What a nanobody needs to hold the arginine helix of a DNA N-6-adenine-methyltransferase

What does a binder do with an arginine that sits on a helix with a glutamate right beside it? That arginine is the most distinctive feature of the site studied here, on a DNA N-6-adenine-methyltransferase, an enzyme that adds methyl groups to adenine in DNA. The binder is a nanobody, altered in rounds, each starting from the best design so far, called the reference. Every structure and every binding effect described here is computed, and none has been measured.

Target sequence: MDKLTASRISGGNSATGRRKSDFYPTPPEATIALLKYLRLLRCTRIWEPAAGEGDMAAAMRECGYTVYESDITTGTDFLKSNLAETGVKYDWIITNPPFSEAEAFIRRAWRIGKPFAFLLKAQFWNAGKRRQLFEDCTPTLILPLTWRPDFFFKERSEGEKGSPLMDVQWCVWYPKNLHRAGTMYWPLARPNGGK

Starting nanobody, the first reference: EVQLQESGGGLVQAGGSLRLSCAASGRTSSIKAMGWFRQAPGKEREFVAEIRGKRDSTYYADSVKGRFTISRDNAKNTVYLQMNSLKPEDTAVYYCAAIVEGSIMYGYWGQGTQVTVSS

Co-folded model of the target and the binder:
């Protein structure tokens, strides 16, 4: 797969609408909202394993974190690898996984055992197949975004607005946490940095 | 391989402006992102700004937002950092850096250029 695999798979005809079913670059405000909520230590090292064009990795660097970015299009398949095996030390996995691979990404990150956060469709858990996933890999936090991020932000003329493809939520896991008190649900506010 | 050369550093009074340039040479078609980092004496190197992608998406550390602007001229393989409203706290060695295809982080660095902001 090439760079921006999700965009190429969608058939990228025009700047608008033709990518509705595929993975899109993550607008920085979604990433900022997560990190403002989590308030990770400044020394936290983050792996973004589905970086695409790197927009999320750059947004996390903007927030002050060390970020390692990889993508299957650059030779690293997250489902079959762990950066720790190459000597890279990291503390968190944070990404917007391809929609069709979301469950596989969750199960892989769970087996790796680092804390992780994935940006998912708001209705991700509203399917029968997801019941078993939730029981196997119980998220600690479900953090819905209370606005619709502009997933066309890179393809838009200045000042032009568009329709978001879908509502989204951050889901956060701590696989090594032996407490099983259930999942906290807490909506995120749009960051003040949104102009 | 990519080589990066900074220029434009110097001494400036607080409130002044300075423009840094970073010329990239070598295998520049492999560059995914370019950025600026800085290191003040006794401090760790810190992120300042990054530019990436076909639409020149830009990102800034909170400490410089609204005062610094990163831009690039792809025809010249050059990235700029326009620094306005400079403060003594901006005093540092400024490094240009690049992420290339196949790399997971910034792997190519310039030699650095000194920026000194006097009160």
């Amino acid at each position: 797969m090439d760079k921006l695999t999700a965009s190429r798979i969608s058939g990228g005809n025009s700047a608008t609408g033709r990518r509705k079913s595929d993975f899109y670059p993550t607008p920085p405000e979604a990433t900022i909202a997560l990190l403002k909520y989590l308030r990770l230590l400044r020394c936290t090292r983050i792996w973004e394993p589905a970086a695409g064009e790197g927009d999320m990795a750059a947004a996390m660097r903007e927030c002050g974190y060390t970020v390692y970015e990889s993508d299957i299009t650059t030779g690293t398949d997250f489902l079959k690898s762990n950066l720790a095996e190459t000597g890279v030390k990291y503390d968190w996995i944070i990404t917007n996984p391809p929609f069709s691979e979301a469950e596989a990404f969750i199960r892989r990150a769970w087996r790796i055992g680092k804390p992780f956060a994935f940006l998912l469709k708001a209705q991700f858990w509203n399917a029968g197949k997801r019941r078993q996933l939730f029981e196997d890999c119980t998220p600690t936090l479900i953090l819905p975004l209370t606005w619709r991020p502009d997933f066309f932000f890179k393809e838009r003329s200045e000042g032009e607005k568009g329709s978001p493809l879908m509502d989204v939520q951050w889901c956060v896991w701590y696989p090594k946490n032996l407490h099983r008190a259930g999942t906290m649900y807490w909506p995120l506010a749009r960051p003040n940095g949104g102009k | 391989e990519v080589q990066l050369q900074e220029s434009g550093g110097g001494l400036v009074q607080a409130g002044g402006s300075l423009r840094l340039s970073c010329a990239a040479s070598g295998r520049t078609s492999s560059i995914k992102a370019m950025g600026w980092f800085r290191q003040a004496p006794g401090k760790e190197r810190e992120f300042v700004a990054e530019i990436r992608g076909k639409r020149d998406s830009t990102y800034y550390a909170d400490s410089v937002k609204g005062r610094f602007t990163i831009s690039r001229d792809n025809a010249k393989n050059t990235v700029y950092l326009q620094m306005n409203s400079l403060k003594p706290e901006d005093t540092a060695v400024y490094y240009c850096a690049a992420i290339v295809e196949g790399s997971i982080m910034y792997g190519y660095w310039g030699q650095g250029t000194q920026v000194t902001v006097s009160s």

How does the starting nanobody meet the target? Numbers run sequentially along each chain. The arginine is target R61, and in the model binder E50 forms a salt bridge with it while binder F47 and Y106 lie against it. Binder R52 also comes close to R61, like charge near like charge, but forms a salt bridge with target E69 and hydrogen-bonds to the backbone of E53. Binder Y59 hydrogen-bonds to D55 and rests on A58, A59 and E62. Binder K32 and K65 pair with E69 and E62, R55 reaches the backbone of K154, and the backbone of Y60 hydrogen-bonds to E62. In CDR3, I104 sits against Y68, E69 and L83 and shares a backbone hydrogen bond with E69, while M105 covers Y68.

What happens when CDR2 and CDR3 change together, with R52W+G102D+S103L+I104L?

Prediction: the combination is a much poorer predicted binder, and the reference stays. The nanobody settles in a different pose. W52 now lies against target L41 and C43, L103 against Y174 and L178, and L104 against D91, with a backbone hydrogen bond to L41. R52's salt bridge with E69 is gone, and tryptophan has no charge to replace it. Which of the four changes matters most cannot be told.

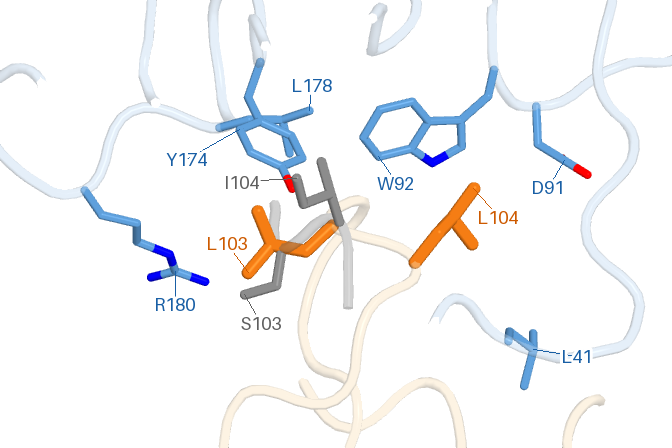
Binder changes I104L and S103L, with old side chains gray, new ones orange and target residues L41, D91, W92, Y174, L178 and R180 blue; the old binder is laid onto the new pose. These views use one predicted model apiece and draw its polar contacts as dashes; some don't hold up in repeat predictions, and the text doesn't count them.

Does the positive charge at position 32, in CDR1, work as well on arginine as on lysine? The change is K32R.

Prediction: predicted affinity is much lower, so K32 stays in the reference. Yet the modelled salt bridge with target E69 is there before and after. The contacts do not explain the drop.

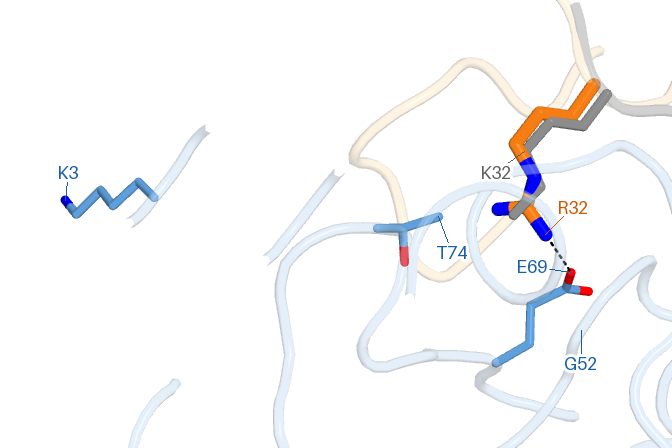
Binder change K32R near target residues K3, G52, E69 and T74.

Can R52 become lysine while three CDR3 residues change as well? This round makes R52K+I99L+S103L+Y106S.

Prediction: predicted binding is greatly reduced, and the reference is kept. The model finds no dependable placement for this variant, so its new contacts cannot be read. In the reference, R52 and Y106 both meet the R61 area, while I99 and S103 only graze the target. Serine is small and has no ring to lay against R61, which may contribute, but the four effects are not separated.

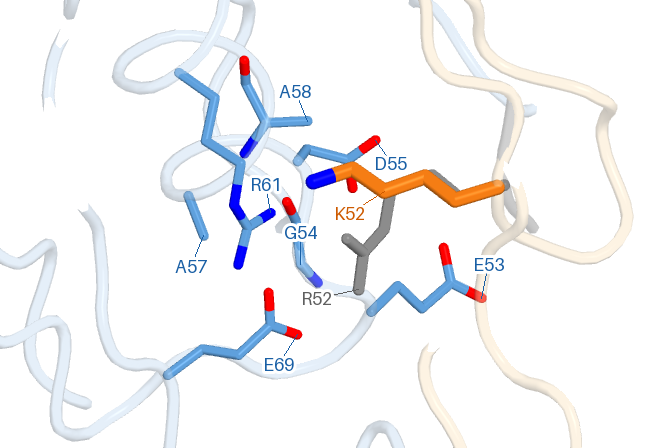
Binder change R52K, the variant laid onto the earlier pose, with target residues E53, G54, D55, A57, A58, R61 and E69.

What if the acid that faces R61 is shortened? E50D keeps the negative charge, and it arrives with I99L+S103A+Y106N.

Prediction: this set is computed to be strongly unfavorable, and the reference stands. Again the model offers no trustworthy pose. E50 normally pairs with R61 and touches A58; aspartate has the same charge on a shorter side chain, so it may reach less well. That remains a guess, because Y106 loses its aromatic ring in the same round.

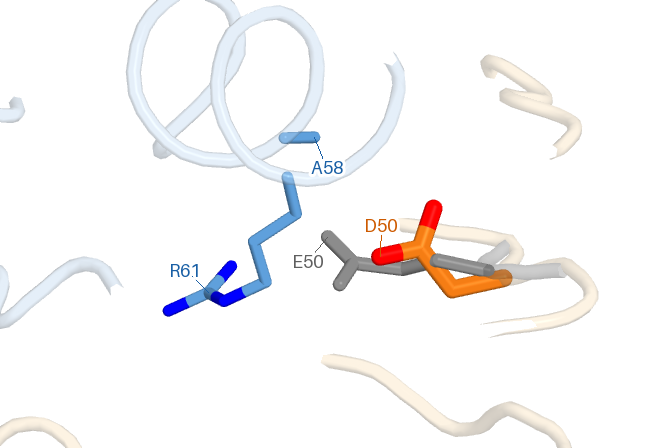
Binder change E50D, the variant laid onto the earlier pose, with target residues A58 and R61.

Would a larger ring at Y59 help, if its neighbors change too? The round is R55Q+S57R+Y59W+Y106L.

Prediction: the result is a far poorer predicted binder, so nothing is carried forward. No reliable arrangement emerges. Before the changes, R55 hydrogen-bonds to the backbone of K154 and lies along K154 and E155, S57 brushes D55 and K154, and Y59 holds D55. Tryptophan keeps an aromatic ring but is bulkier, which may crowd the site; the other three changes could equally be responsible.

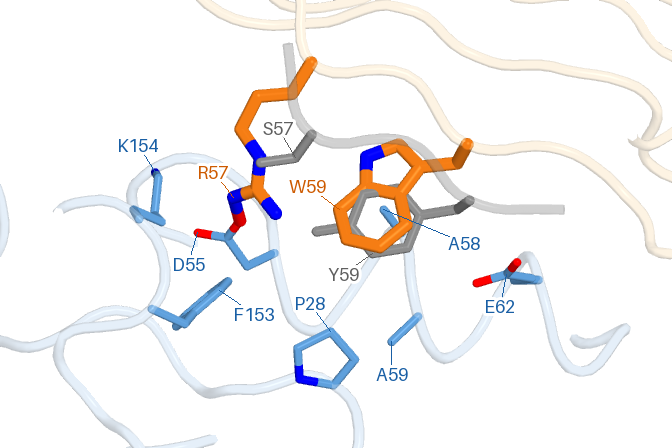
Binder changes Y59W and S57R near target residues P28, D55, A58, A59, E62, F153 and K154.

What does position 59 do when it changes alone, from tyrosine to arginine? The change is Y59R.

Prediction: predicted affinity falls steeply, and Y59 remains in the reference. The variant has no settled pose. Y59 hydrogen-bonds to D55 and rests on A58, A59 and E62. Arginine could in principle answer the acids, but it has no aromatic ring to lay on the alanines, a likely reason for the loss.

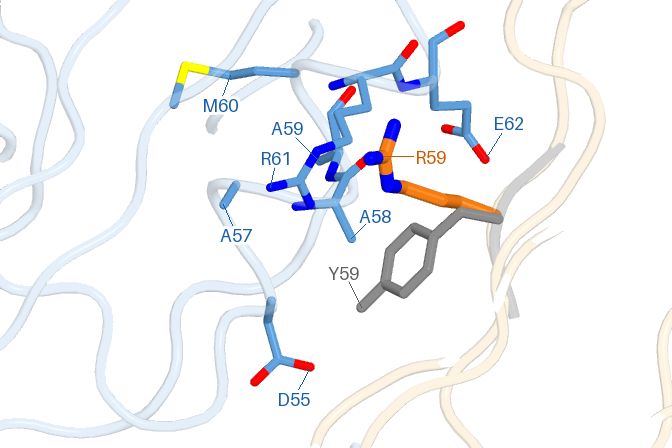
Binder change Y59R, the variant laid onto the earlier pose, with target residues D55, A57, A58, A59, M60, R61 and E62.

Does the tyrosine against R61 need its hydroxyl? Y106F removes only that group.

Prediction: predicted binding is improved, and F106 joins the reference. The ring still lies against R61, so the named contact is the same before and after. The old hydroxyl has no recorded hydrogen bond to the target, and shedding an unpaired polar group may be what helps. Elsewhere, binder E50 now comes close to target E69, acid near acid, which would not by itself be expected to help.

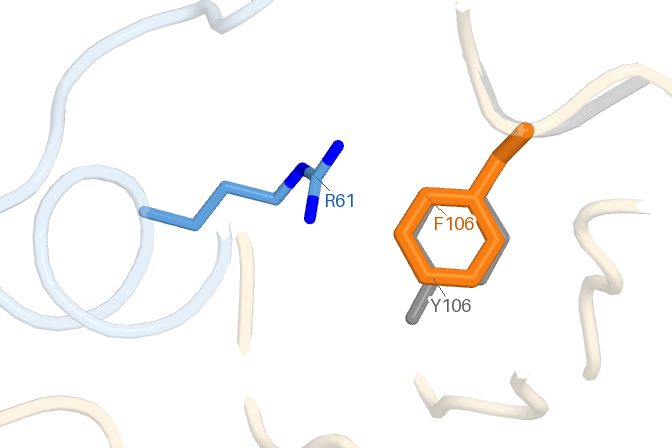
Binder change Y106F beside target residue R61.

With F106 in place, how does position 32 respond to the same swap? The change is K32R once more.

Prediction: predicted binding is essentially unchanged, so the reference keeps K32. In this reference K32 only grazes E69 and T74, whereas R32 hydrogen-bonds to the backbone of G52. The extra hydrogen bond brings no visible gain, and the same swap costs much less here than beside Y106. The effect of position 32 seems to depend on its surroundings.

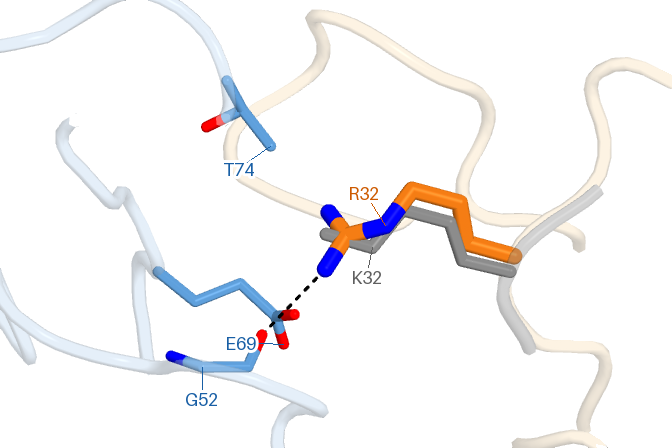
Binder change K32R near target residues G52, E69 and T74.

What if K32R returns together with three changes in CDR3, E101K+M105G+G107D?

Prediction: the four together are computed to be favorable, and all of them enter the reference. R32 again hydrogen-bonds to the backbone of G52. M105 gives up its cover on Y68, and G105 only brushes R61; I104 no longer lies against E69. Positions 101 and 107 have no steady target contact before or after. Since K32R alone changes little, the gain seems to need the other changes, but the contacts do not show which, or why.

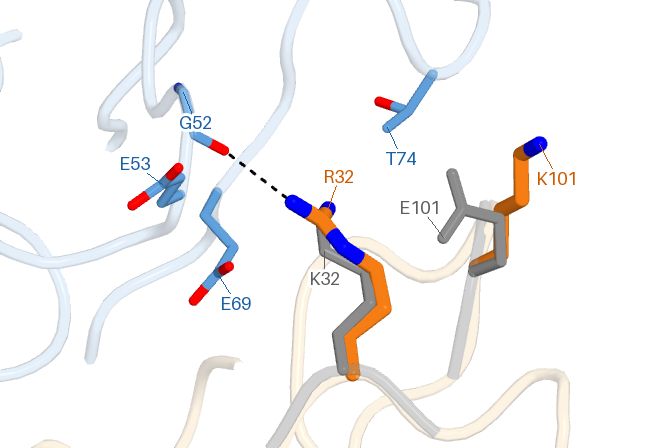
Binder changes K32R and E101K near target residues G52, E53, E69 and T74.

Is Y59R any different in the new reference, where Y59 still hydrogen-bonds to D55 and rests on A58 and E62?

Prediction: it is again a much poorer predicted binder, and Y59 stays. The model finds no convincing position for the variant. The same swap gives the same large loss in both settings, which suggests that the tyrosine's role does not hinge on the CDR3 changes.

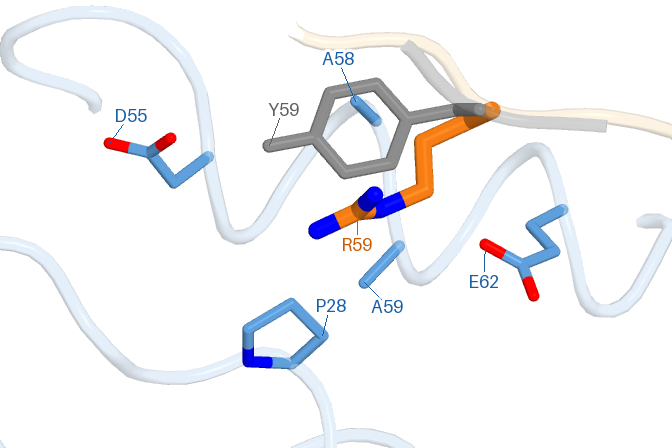
Binder change Y59R near target residues P28, D55, A58, A59 and E62.

What about a CDR2 residue with no steady contact to the target? The change is D56G.

Prediction: predicted affinity is about the same, and the reference keeps D56. G56 has no steady contact either. Losing a negative charge that meets nothing on the target would be expected to matter little.

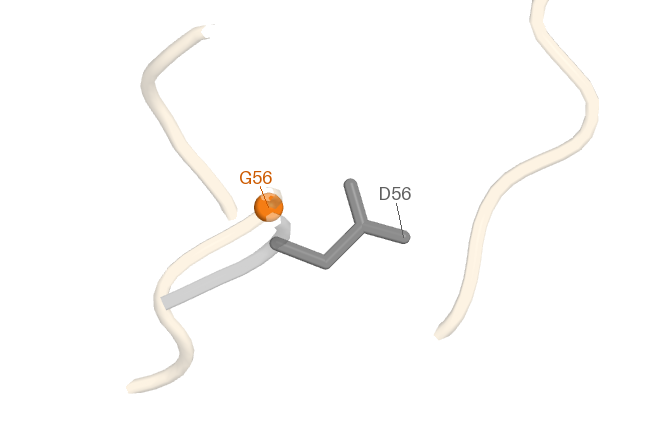
Binder change D56G, with no target residue close enough to be drawn.

Can an aromatic residue stand in for R52? The change is R52Y alone.

Prediction: predicted binding is drastically reduced, and R52 stays. No dependable pose is found. R52 forms the salt bridge with E69, hydrogen-bonds to the backbone of E53 and lies against G54. Tyrosine carries no positive charge to offer E69, which probably accounts for much of the loss.

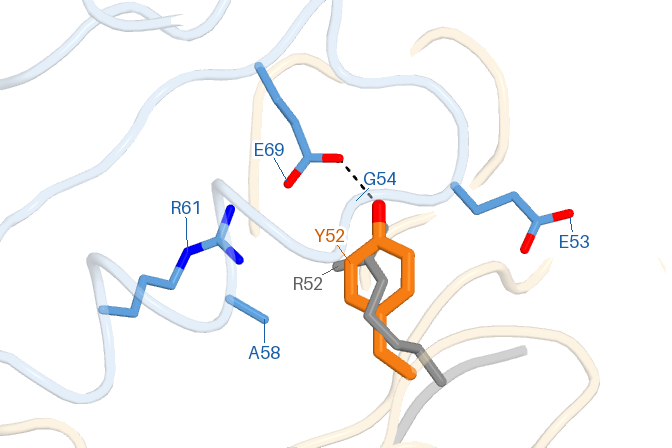
Binder change R52Y near target residues E53, G54, A58, R61 and E69.

Is there room for more grease at position 103, in CDR3? The change is S103L alone.

Prediction: it is a poorer predicted binder, so S103 remains. S103 only grazes E69, and so does L103. A greasy side chain next to an acid has little to gain, but the contacts do not explain the loss.

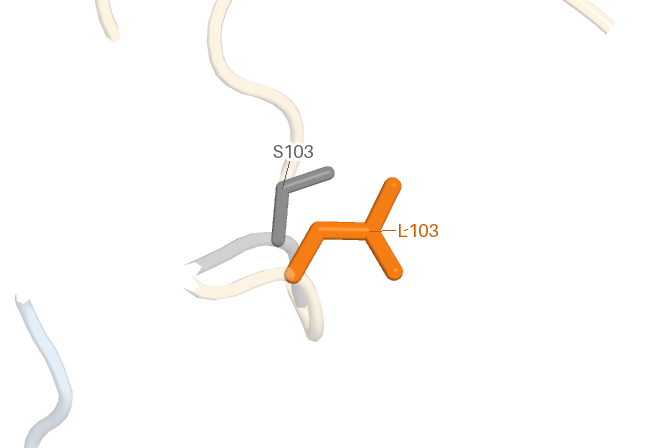
Binder change S103L, with no target residue close enough to be drawn.

If R52 needs its charge, will lysine do? R52K is now tried alone.

Prediction: the change is computed to be strongly unfavorable, and arginine stays. Here the contacts look much alike: K52 keeps the salt bridge with E69, still touches G54 and still sits near R61. Its hydrogen bond moves from the backbone of E53 to that of G54. Arginine's broader charged group may suit this spot better, though so small a shift hardly accounts for so large a loss.

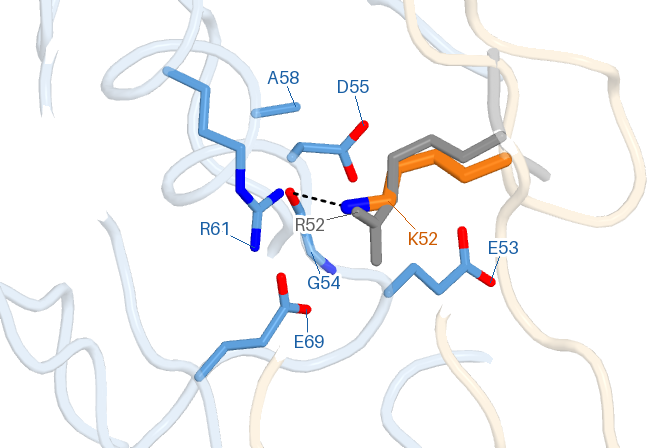
Binder change R52K near target residues E53, G54, D55, A58, R61 and E69.

What do four scattered changes do, R32Y+G53W+I99K+K101G?

Prediction: predicted affinity is far lower, and the reference holds. The variant's placement is too uncertain to read. R32 gives up a charged side chain that hydrogen-bonds to the backbone of G52, and K99 puts a positive charge near R61, which could repel it. G53 and K101 have no steady target contact beforehand. No single change can be blamed.

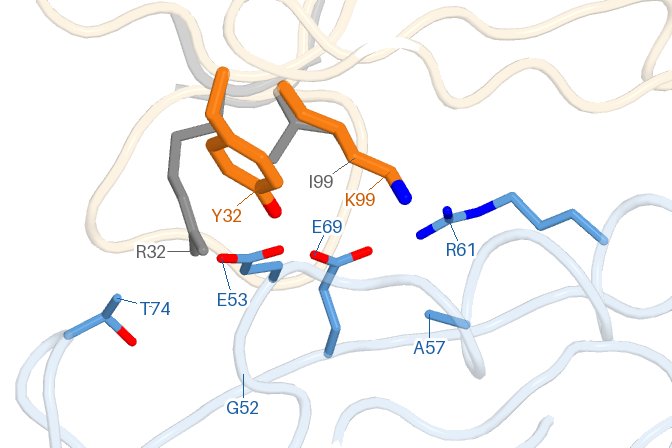
Binder changes R32Y and I99K, the variant laid onto the earlier pose, with target residues G52, E53, A57, R61, E69 and T74.

Can charge replace grease at I104 while CDR2 changes too? The round is R52H+S57K+Y59Q+I104R.

Prediction: this is a much worse predicted binder, and none of it is kept. No firm pose appears. I104 sits against Y68, L83 and V88, and a charged arginine would be expected to fit poorly beside such nonpolar neighbors. R52 and Y59 change as well, so the blame is shared.

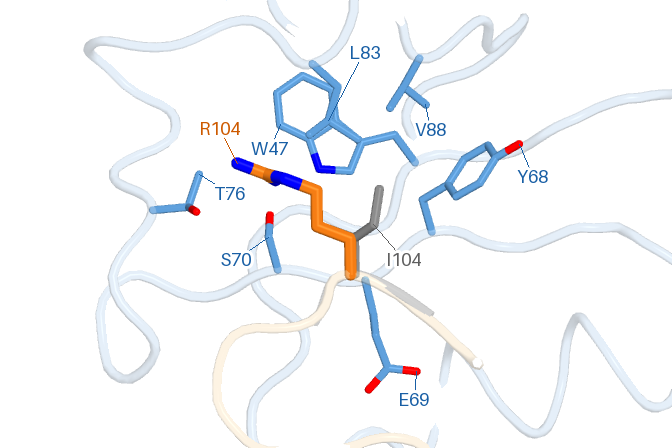
Binder change I104R, the variant laid onto the earlier pose, with target residues W47, Y68, E69, S70, T76, L83 and V88.

Might a larger greasy residue fill the I104 pocket better? I104F comes with R32V+R52K+G102S.

Prediction: predicted binding is again greatly reduced, and the reference is unchanged. The model cannot settle the variant. Phenylalanine keeps the greasy character but is bigger than isoleucine, which may not fit. R52K is already very costly alone, however, so this round says little about position 104.

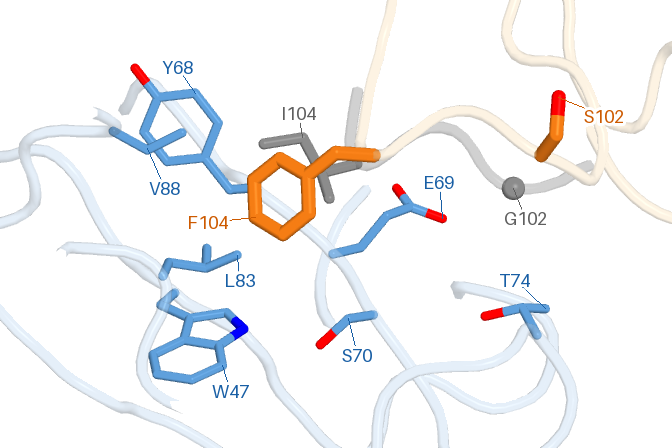
Binder changes I104F and G102S, the variant laid onto the earlier pose, with target residues W47, Y68, E69, S70, T74, L83 and V88.

Which design is the overall best? It is the starting nanobody with K32R+E101K+M105G+Y106F+G107D, and its predicted binding is far better than the start's.

Final sequence: EVQLQESGGGLVQAGGSLRLSCAASGRTSSIRAMGWFRQAPGKEREFVAEIRGKRDSTYYADSVKGRFTISRDNAKNTVYLQMNSLKPEDTAVYYCAAIVKGSIGFDYWGQGTQVTVSS

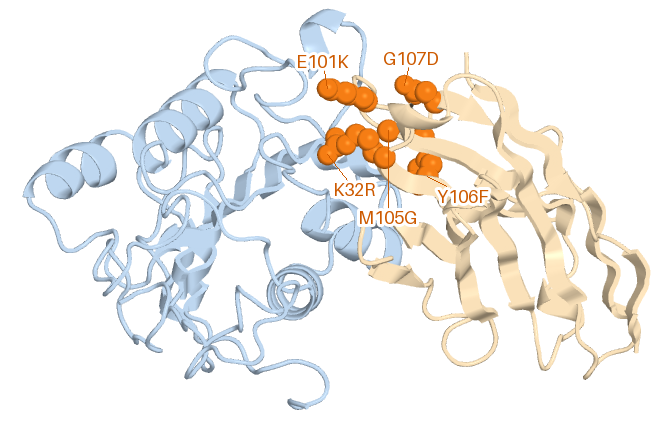
The whole final complex, target pale blue and binder pale orange, with side chains that differ from the start shown as orange spheres.

So what does this target want from a binder? The predictions favor arginine at binder position 52, facing E69 and the backbone of E53: lysine and tyrosine each fail alone, and tryptophan and histidine fail in combinations. They favor tyrosine at 59, between D55 and A58, where arginine fails twice alone; tryptophan and glutamine fail only in company. Against R61 they favor a flat aromatic ring at 106, with phenylalanine ahead of tyrosine, while serine, asparagine and leucine appear only in losing groups. An acid at 50 to pair with R61 and a greasy isoleucine at 104 against Y68, L83 and V88 look sensible, but their replacements are never tested alone. Position 103 is better left small than made leucine. Position 32 accepts arginine in the right setting, and position 56 tolerates glycine. What to avoid, then, is trading away the charge or shape at 52 and 59, or adding grease at 103. A preserved contact is no guarantee either, as R52K shows.